Client: The target is a sulfhydryl oxidase from Heterotrichida, perhaps one domain of it. Enzymes of this family form disulfide bonds. Its sequence is: MDCGEDICEEAHIPKTIYKGGNEIPCPPSKQSIGRFGWGLLHTIAAHYPDDPSDDWKDKHQRFIHAFSRTFPCKSCGYHFHQMIKEKPPKLENREQISVWTCEMHNEINAMLNKPVFPCTLESLDLRWRKGKPPCTATINNL
The starting binder, a nanobody, is: EVQLVESGGGLVQAGGSLRLSCVASGISISKELLAWYRQPPGNERDWVATITSYGTNYADSVKGRFTVSRDNAKNTLYLQMNSLEPEDTATYYCWDQKYNIWGQGTLVTVSS

Predicted structure:
């Protein structure tokens, strides 16, 4: 499964030398912010409980709606927010939120002329939860 | 029950054209995200084209040669394939996101 990258860290991120000799990356591009955003949402879904409390469902409902309204991608942020209104998050268990997140990602990818992929829990767990060699090394920061 | 059935595959010479159909039953395809995939012999299934209520998009290898469309009245998804190349040889599948279902596939063979 591919969200546009094979790994969560970009090898070609531009950097600059910070005062004091430390190297710091440039601000993320809109493309990078999109990848980071989807990576976060998929990871949240992958680690969502199989049997969540009502309080946990409410927290995720509120988070997803707020995230969609504040996401710094003018065109895709607007569309994502409209999609959530039509197709609300499915929060009953880990499988439902994982599949829901993948389906929303496909809708956005289609708008961005990017590939879509089938949303099975098995494939989503391979990509976002468990991985397989060589992907057993680490899950990097956004 | 929900089903997708592809048809229209066959043998065609390079440079030729072919139109694939994917007939849906048990669902309405209007406003759904639908996609075409293909599986070349001995290879993995690759994405080809997507249609949504907002538009269409295509893999780079087929852009300009293939056109995806749908006919809501016939509940049918189409893939018009022009300027076919031997590399287009594959079994073509349609896929519905909402129900996560595939058709059985239709074989396209492009001879040089």
């Amino acid at each position: 499964m591919d969200c546009g990258e094979d790994i969560c860290e970009e090898a070609h991120i531009p950097k600059t030398i910070y005062k004091g000799g430390n190297e710091i990356p440039c601000p993320p591009s809109k493309q990078s912010i999109g990848r980071f955003g989807w990576g976060l949402l998929h990871t949240i879904a992958a680690h969502y409980p199989d049997d969540p409390s009502d309080d946990w469902k409410d927290k995720h409902q509120r988070f997803i709606h707020a995230f969609s309204r504040t996401f710094p991608c003018k065109s895709c942020g607007y569309h994502f927010h409209q999609m959530i209104k039509e197709k609300p998050p499915k929060l009953e268990n880990r499988e439902q939120i994982s599949v829901w997140t993948c389906e929303m990602h496909n809708e956005i990818n289609a708008m961005l002329n990017k590939p879509v992929f089938p949303c099975t829990l098995e494939s989503l767990d391979l990509r976002w939860r468990k991985g397989k060699p060589p992907c057993t090394a680490t899950i990097n920061n956004l | 029950e929900v089903q997708l059935v592809e048809s229209g595959g066959g043998l065609v010479q390079a440079g030729g054209s072919l139109r694939l159909s994917c007939v849906a039953s048990g669902i309405s395809i209007s406003k759904e995200l639908l996609a075409w995939y293909r599986q070349p012999p001995g290879n993995e299934r690759d994405w080809v084209a997507t249609i949504t209520s907002y538009g269409t998009n295509y893999a780079d290898s087929v852009k300009g040669r293939f056109t995806v469309s749908r006919d809501n009245a016939k509940n049918t998804l189409y893939l018009q394939m022009n300027s076919l190349e031997p590399e287009d040889t594959a079994t073509y599948y349609c896929w519905d996101q909402k129900y996560n279902i595939w058709g059985q596939g239709t074989l396209v063979t492009v001879s040089s």
Where does it sit?

Consultant: On a helix and the loop after it. The helix offers acids and an amide (E103, N106, E107), then small or greasy residues (A110, M111). The loop, N113 to P118, is mostly hydrophobic. Numbers run sequentially along each chain, not by an antibody scheme. In the starting model, binder L33 and T50 meet V116, W47 covers K114 and P115, and Y37, W95 and W102 gather at P118. N57 hydrogen-bonds to the backbone of A110, while Q97 bonds to N106 and the backbone of E103. All of this, structures and binding outcomes alike, comes from computational prediction, not from experiment.

Client: Trial 1 combines Y54K+Q97N+K98R. In the binder, Y54 (CDR2) has no steady contact, Q97 (CDR3) holds E103 and N106, and K98 beside it only grazes E103. Tell me what this does to affinity for the target.

Consultant: Lowers it, by prediction, so the starting sequence remains the working design. The model can't place the new side chains with confidence, so there are no new contacts to read. Shortening Q97 may cost its polar hold, but three substitutions arrive together and none can be singled out.

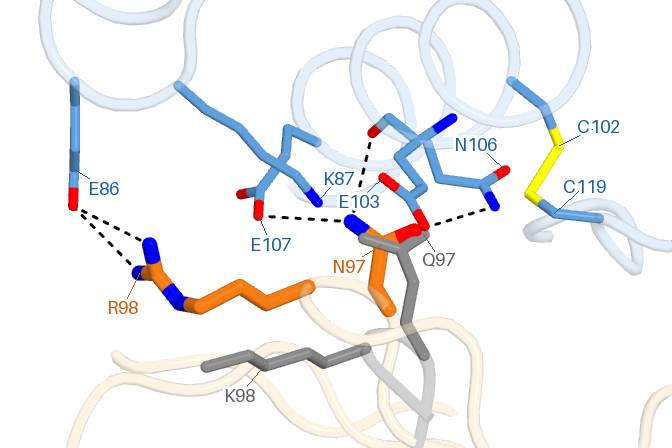
Close-up of Q97N and K98R, with the old side chains in gray, the new ones in orange and target residues, including E103 and N106, in blue. Here and below, any dashes link polar atoms that lie close in one sampled model; the text follows the consensus of the predictions, so the two can differ.

Client: Trial 2 is K98G alone, removing the side chain that grazes E103. Rate K98G: helps, hurts, or neutral?

Consultant: Helps, according to the prediction, and G98 is carried forward. Glycine still only skims E103, so the contacts don't explain the gain. Perhaps a long, charged chain was simply a poor fit here.

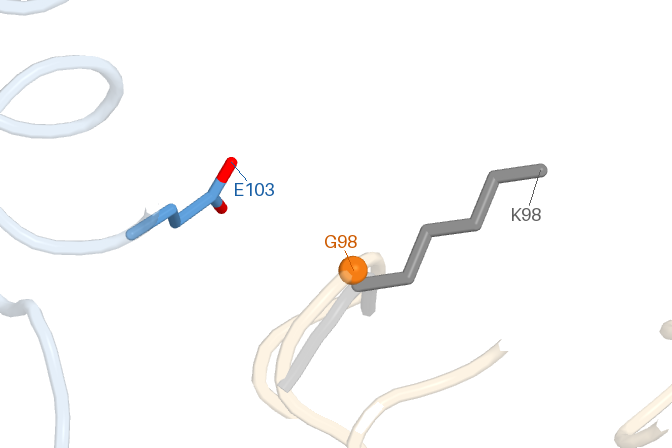
Close-up of K98G beside target residue E103.

Client: Trial 3 is Y54N+N57L+G98L. Y54 now rests on M111, N57 (CDR2) bonds to the backbone of A110 and touches N113, and G98 skims E103. Is this an upgrade?

Consultant: No, a steep downgrade in predicted affinity, and the working design stands. None of the three new residues gets a reliable position. Leucine can't replace the hydrogen bond of N57, which may contribute, but the trial doesn't separate the three.

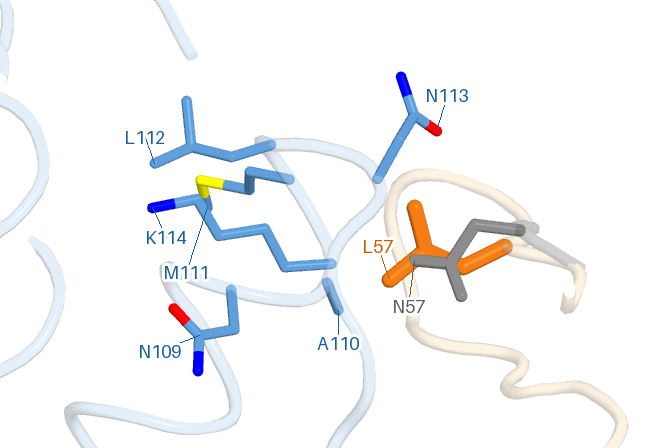
Close-up of N57L, laid onto the earlier design's pose, near target residues A110, M111 and N113.

Client: Trial 4 is A35I. A35 (CDR1) lightly touches V116. Does A35I compromise binding relative to the working design?

Consultant: Yes, the prediction has it compromising binding badly, so A35 stays. Isoleucine is greasy, as V116 is, yet the model finds no dependable placement for it. Its extra bulk may not fit this arrangement.

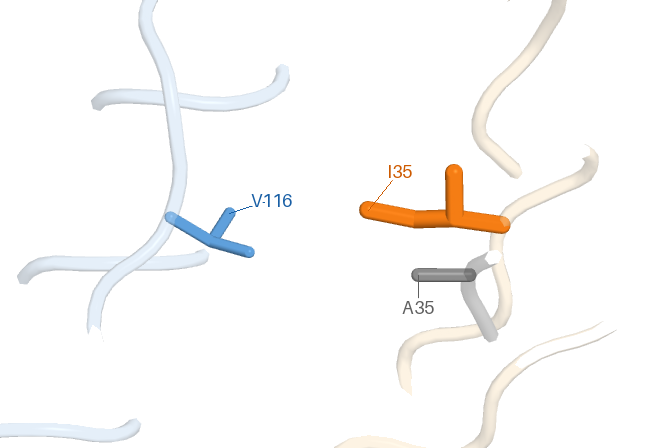
Close-up of A35I beside target residue V116.

Client: Trial 5 is Q97N alone. Q97 still bonds to N106 and to the backbone of E103. Does Q97N leave the binding affinity of the binder intact?

Consultant: No, predicted affinity drops sharply, and Q97 is kept. Asparagine has the same amide on a shorter chain, so it may not reach the same partners from here. The model settles on no clear position for it.

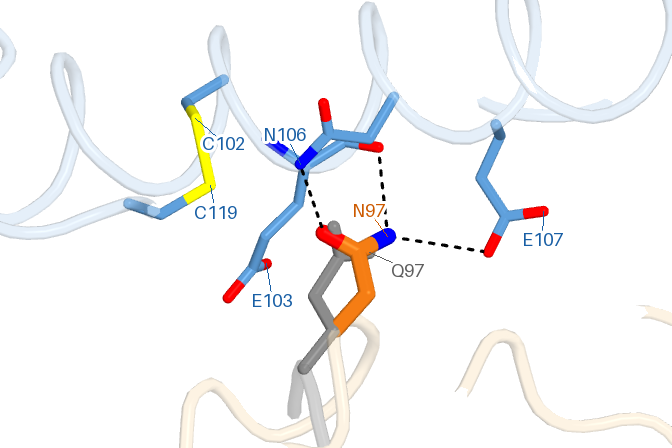
Close-up of Q97N near target residues E103, N106 and E107.

Client: Trial 6 is A35I+T52S+Q97N. A35 skims V116, T52 (CDR2) skims E107 and A110, and Q97 holds E103 and N106. Tell me what the combination does to affinity.

Consultant: Raises it, in the model's estimate, and all three substitutions join the working design. The binder shifts on the target. I35 now sits against V116, and N97 bonds to N106 and the backbone of E103, as Q97 did. S52 only skims A110. L33 moves from V116 to A110, Y37 bonds to the backbone of F117 instead of V116, and T50 lets go of V116. A35I and Q97N each fail alone, so the gain probably depends on the new pose. T52S is never tested separately, so its share is unknown.

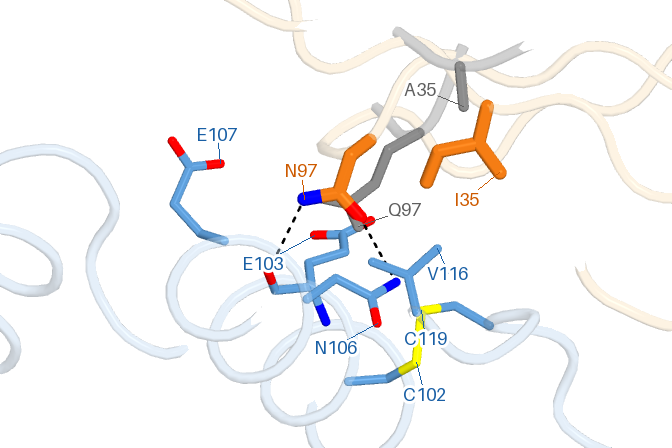
Close-up of Q97N and A35I near target residues E103, N106 and V116.

Client: Trial 7 is Y54R. Y54 now lies across A110 and M111. Rate Y54R: helps, hurts, or neutral?

Consultant: Hurts, by prediction, so Y54 stays. R54 keeps M111 but loses A110. A charged, non-aromatic chain is probably a weaker match for this greasy patch than tyrosine's ring.

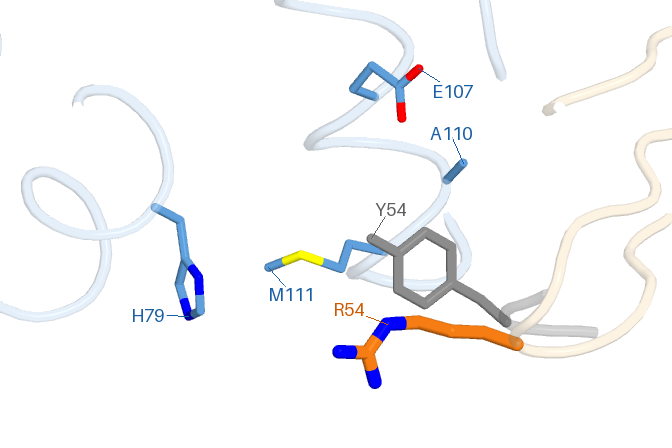
Close-up of Y54R near target residues A110 and M111.

Client: Trial 8 is G98R. G98 now grazes K87, K90 and E103. Is G98R an upgrade?

Consultant: No, a downgrade in the prediction, and glycine remains. The backbone of R98 bonds to K87, N97 gains a bond to E107, and W102 reaches P118, while R45 loses P118. That tally doesn't account for the loss. One possibility is that a large side chain is unwelcome here.

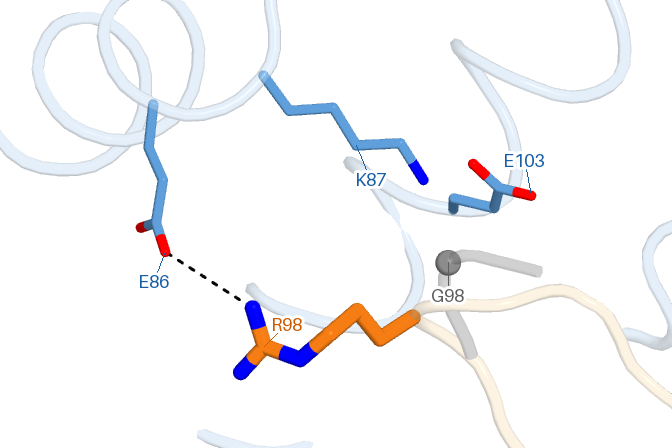
Close-up of G98R near target residues K87 and E103.

Client: Trial 9 is G98F, at the same glycine with the same light contacts. Does G98F compromise binding relative to the working design?

Consultant: Yes, and by a wide margin in the prediction, so G98 is retained. F98 does lie against K87, but that contact evidently doesn't pay for itself. Again, bulk is the likelier problem, since this side chain carries no charge.

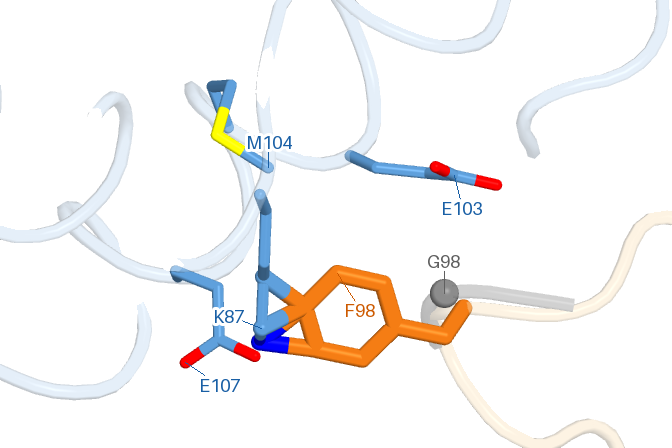
Close-up of G98F near target residues K87 and E103.

Client: Trial 10 is I35Y. I35 sits against V116. Does I35Y leave the binding affinity of the binder intact?

Consultant: No, the predicted affinity falls heavily, and I35 stays. The model has no trustworthy position for Y35. Tyrosine is larger and more polar than isoleucine, and probably too big for this spot.

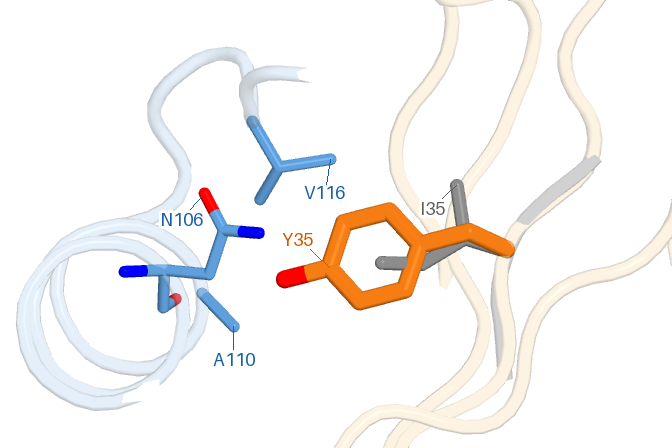
Close-up of I35Y, laid onto the earlier design's pose, near target residues A110 and V116.

Client: Trial 11 is N57T. N57 touches N113 and bonds to its backbone. Tell me what N57T does to affinity.

Consultant: Lowers it, the model predicts, so N57 is kept. T57 still touches N113, but the hydrogen bond is gone. Losing that polar link is the likely cost.

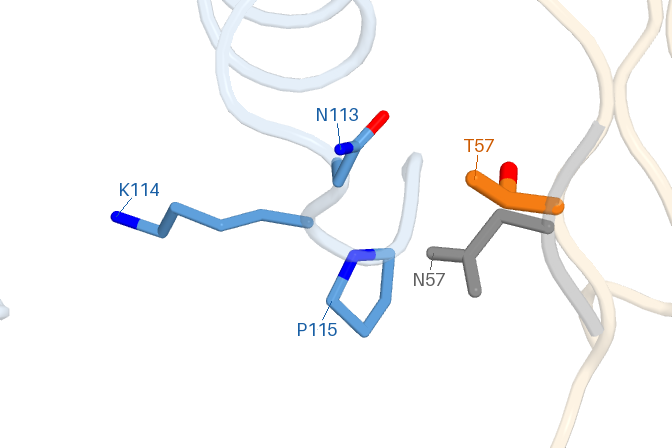
Close-up of N57T near target residues N113 and K114.

Client: Trial 12 is K31G+S53K. Neither K31 (CDR1) nor S53 (CDR2) has a steady contact. Rate the pair: helps, hurts, or neutral?

Consultant: Helps, on the prediction, and both substitutions go into the working design. G31 still touches nothing, while K53 lightly meets E107. Opposite charges could favor that approach, but the two changes come together, so neither earns the credit.

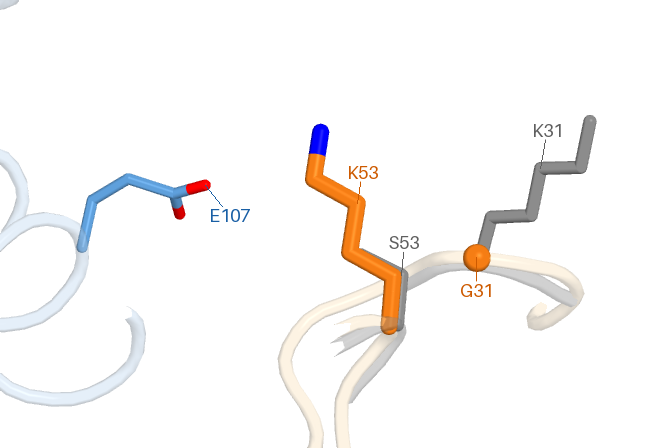
Close-up of S53K and K31G, with target residue E107.

Client: Trial 13 is E32H. E32 (CDR1) has no steady contact either. Is E32H an upgrade?

Consultant: Yes, a predicted upgrade, and H32 is carried forward. H32 itself touches nothing. Elsewhere, the backbone of N100 gains a hydrogen bond to E103. Removing a negative charge from a binder that faces E103 and E107 may ease repulsion, though the contacts don't prove it.

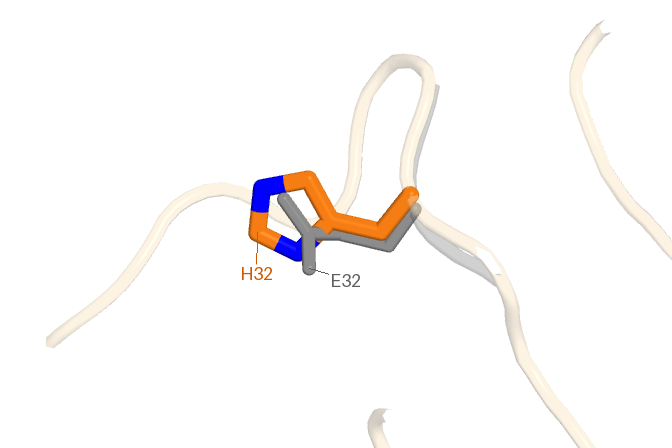
Close-up of E32H, with no target residue close enough to be drawn.

Client: Trial 14 is Y54L. Y54 covers A110 and M111. Does Y54L compromise binding relative to the working design?

Consultant: Yes, severely, if the prediction holds, so Y54 remains. L54 keeps M111 and loses A110, as arginine did, and a new bond from N97 to E107 doesn't make up for it. Leucine is greasy but lacks the broad ring, which seems to matter here.

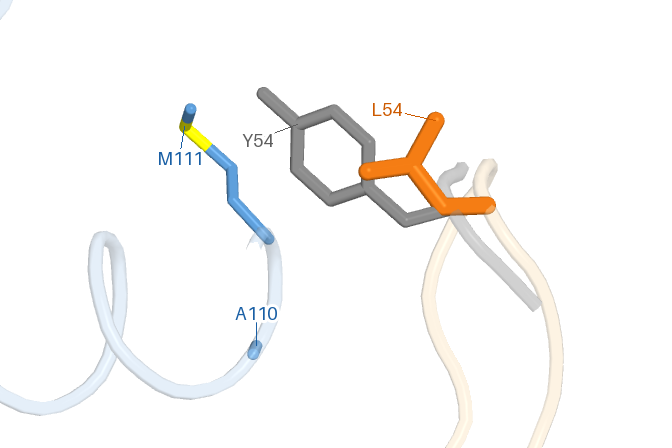
Close-up of Y54L near target residues A110 and M111.

Client: Trial 15 is S52N+Y54F+N57D. S52 grazes A110, Y54 covers A110 and M111, and N57 bonds to the backbone of N113. Does this leave the binding affinity of the binder intact?

Consultant: No, predicted affinity drops a long way, and the working design is unchanged. None of the three new residues is placed reliably. N57D swaps a neutral amide for a negative charge, which may disturb the bond to N113, but the blame can't be divided.

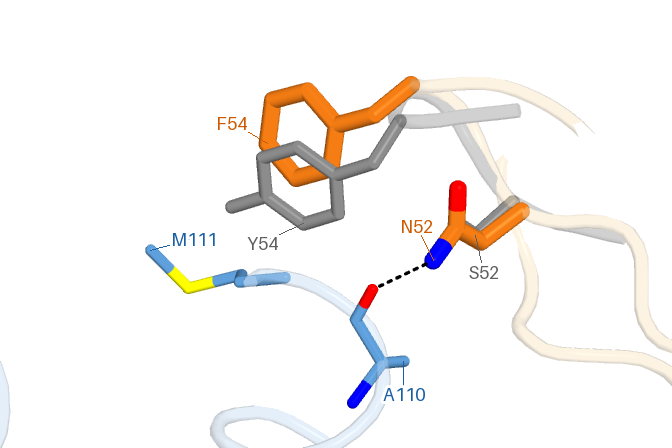
Close-up of Y54F and S52N near target residues A110 and M111.

Client: Which design comes out on top?

Consultant: The one from trial 13, with K31G, E32H, A35I, T52S, S53K, Q97N and K98G. Its predicted affinity is far better than the starting design's, and its modelled interface is confident. Its sequence is: EVQLVESGGGLVQAGGSLRLSCVASGISISGHLLIWYRQPPGNERDWVATISKYGTNYADSVKGRFTVSRDNAKNTLYLQMNSLEPEDTATYYCWDNGYNIWGQGTLVTVSS

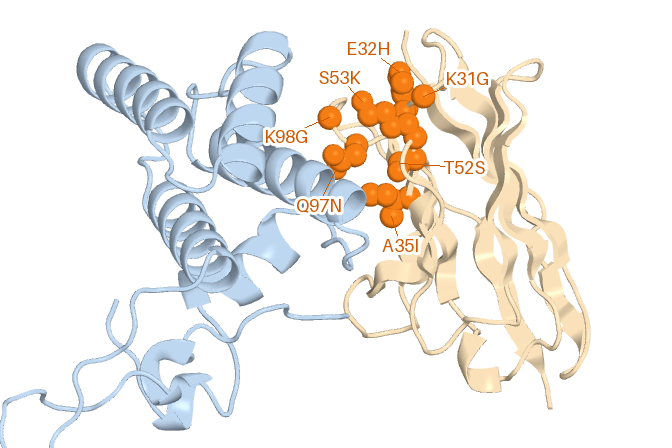
The whole final complex, with the target in pale blue, the binder in pale orange and the side chains that differ from the start as orange spheres.

Client: So what does this target want from a binder?

Consultant: The predictions favor a greasy core with a few well-placed polar bonds. L33 sits against the helix at N106, E107 and A110, and I35 meets V116. Y37 and W47 cover the loop from P115 to P118, W95 reaches E103 and C119, and W102 reaches T120. At the edge, E44 forms a salt bridge with K132.

Position 54 favors tyrosine across A110 and M111; arginine and leucine both lose ground, and phenylalanine is untested alone. Position 57 favors asparagine, bonded to the backbone of N113; threonine is weaker. Position 97 needs an amide that reaches N106 and the backbone of E103: glutamine in the first pose, asparagine in the shifted one. Position 35 likewise depends on the pose, with isoleucine suiting the shifted one and tyrosine failing there.

Avoid side chains at 98, where glycine beats lysine, arginine and phenylalanine. Near E103 and E107, less negative charge on the binder may help, but E32H and the K31G+S53K pair only suggest it. And retest a failed substitution when the pose changes, since A35I and Q97N fail alone yet belong to the best predicted design.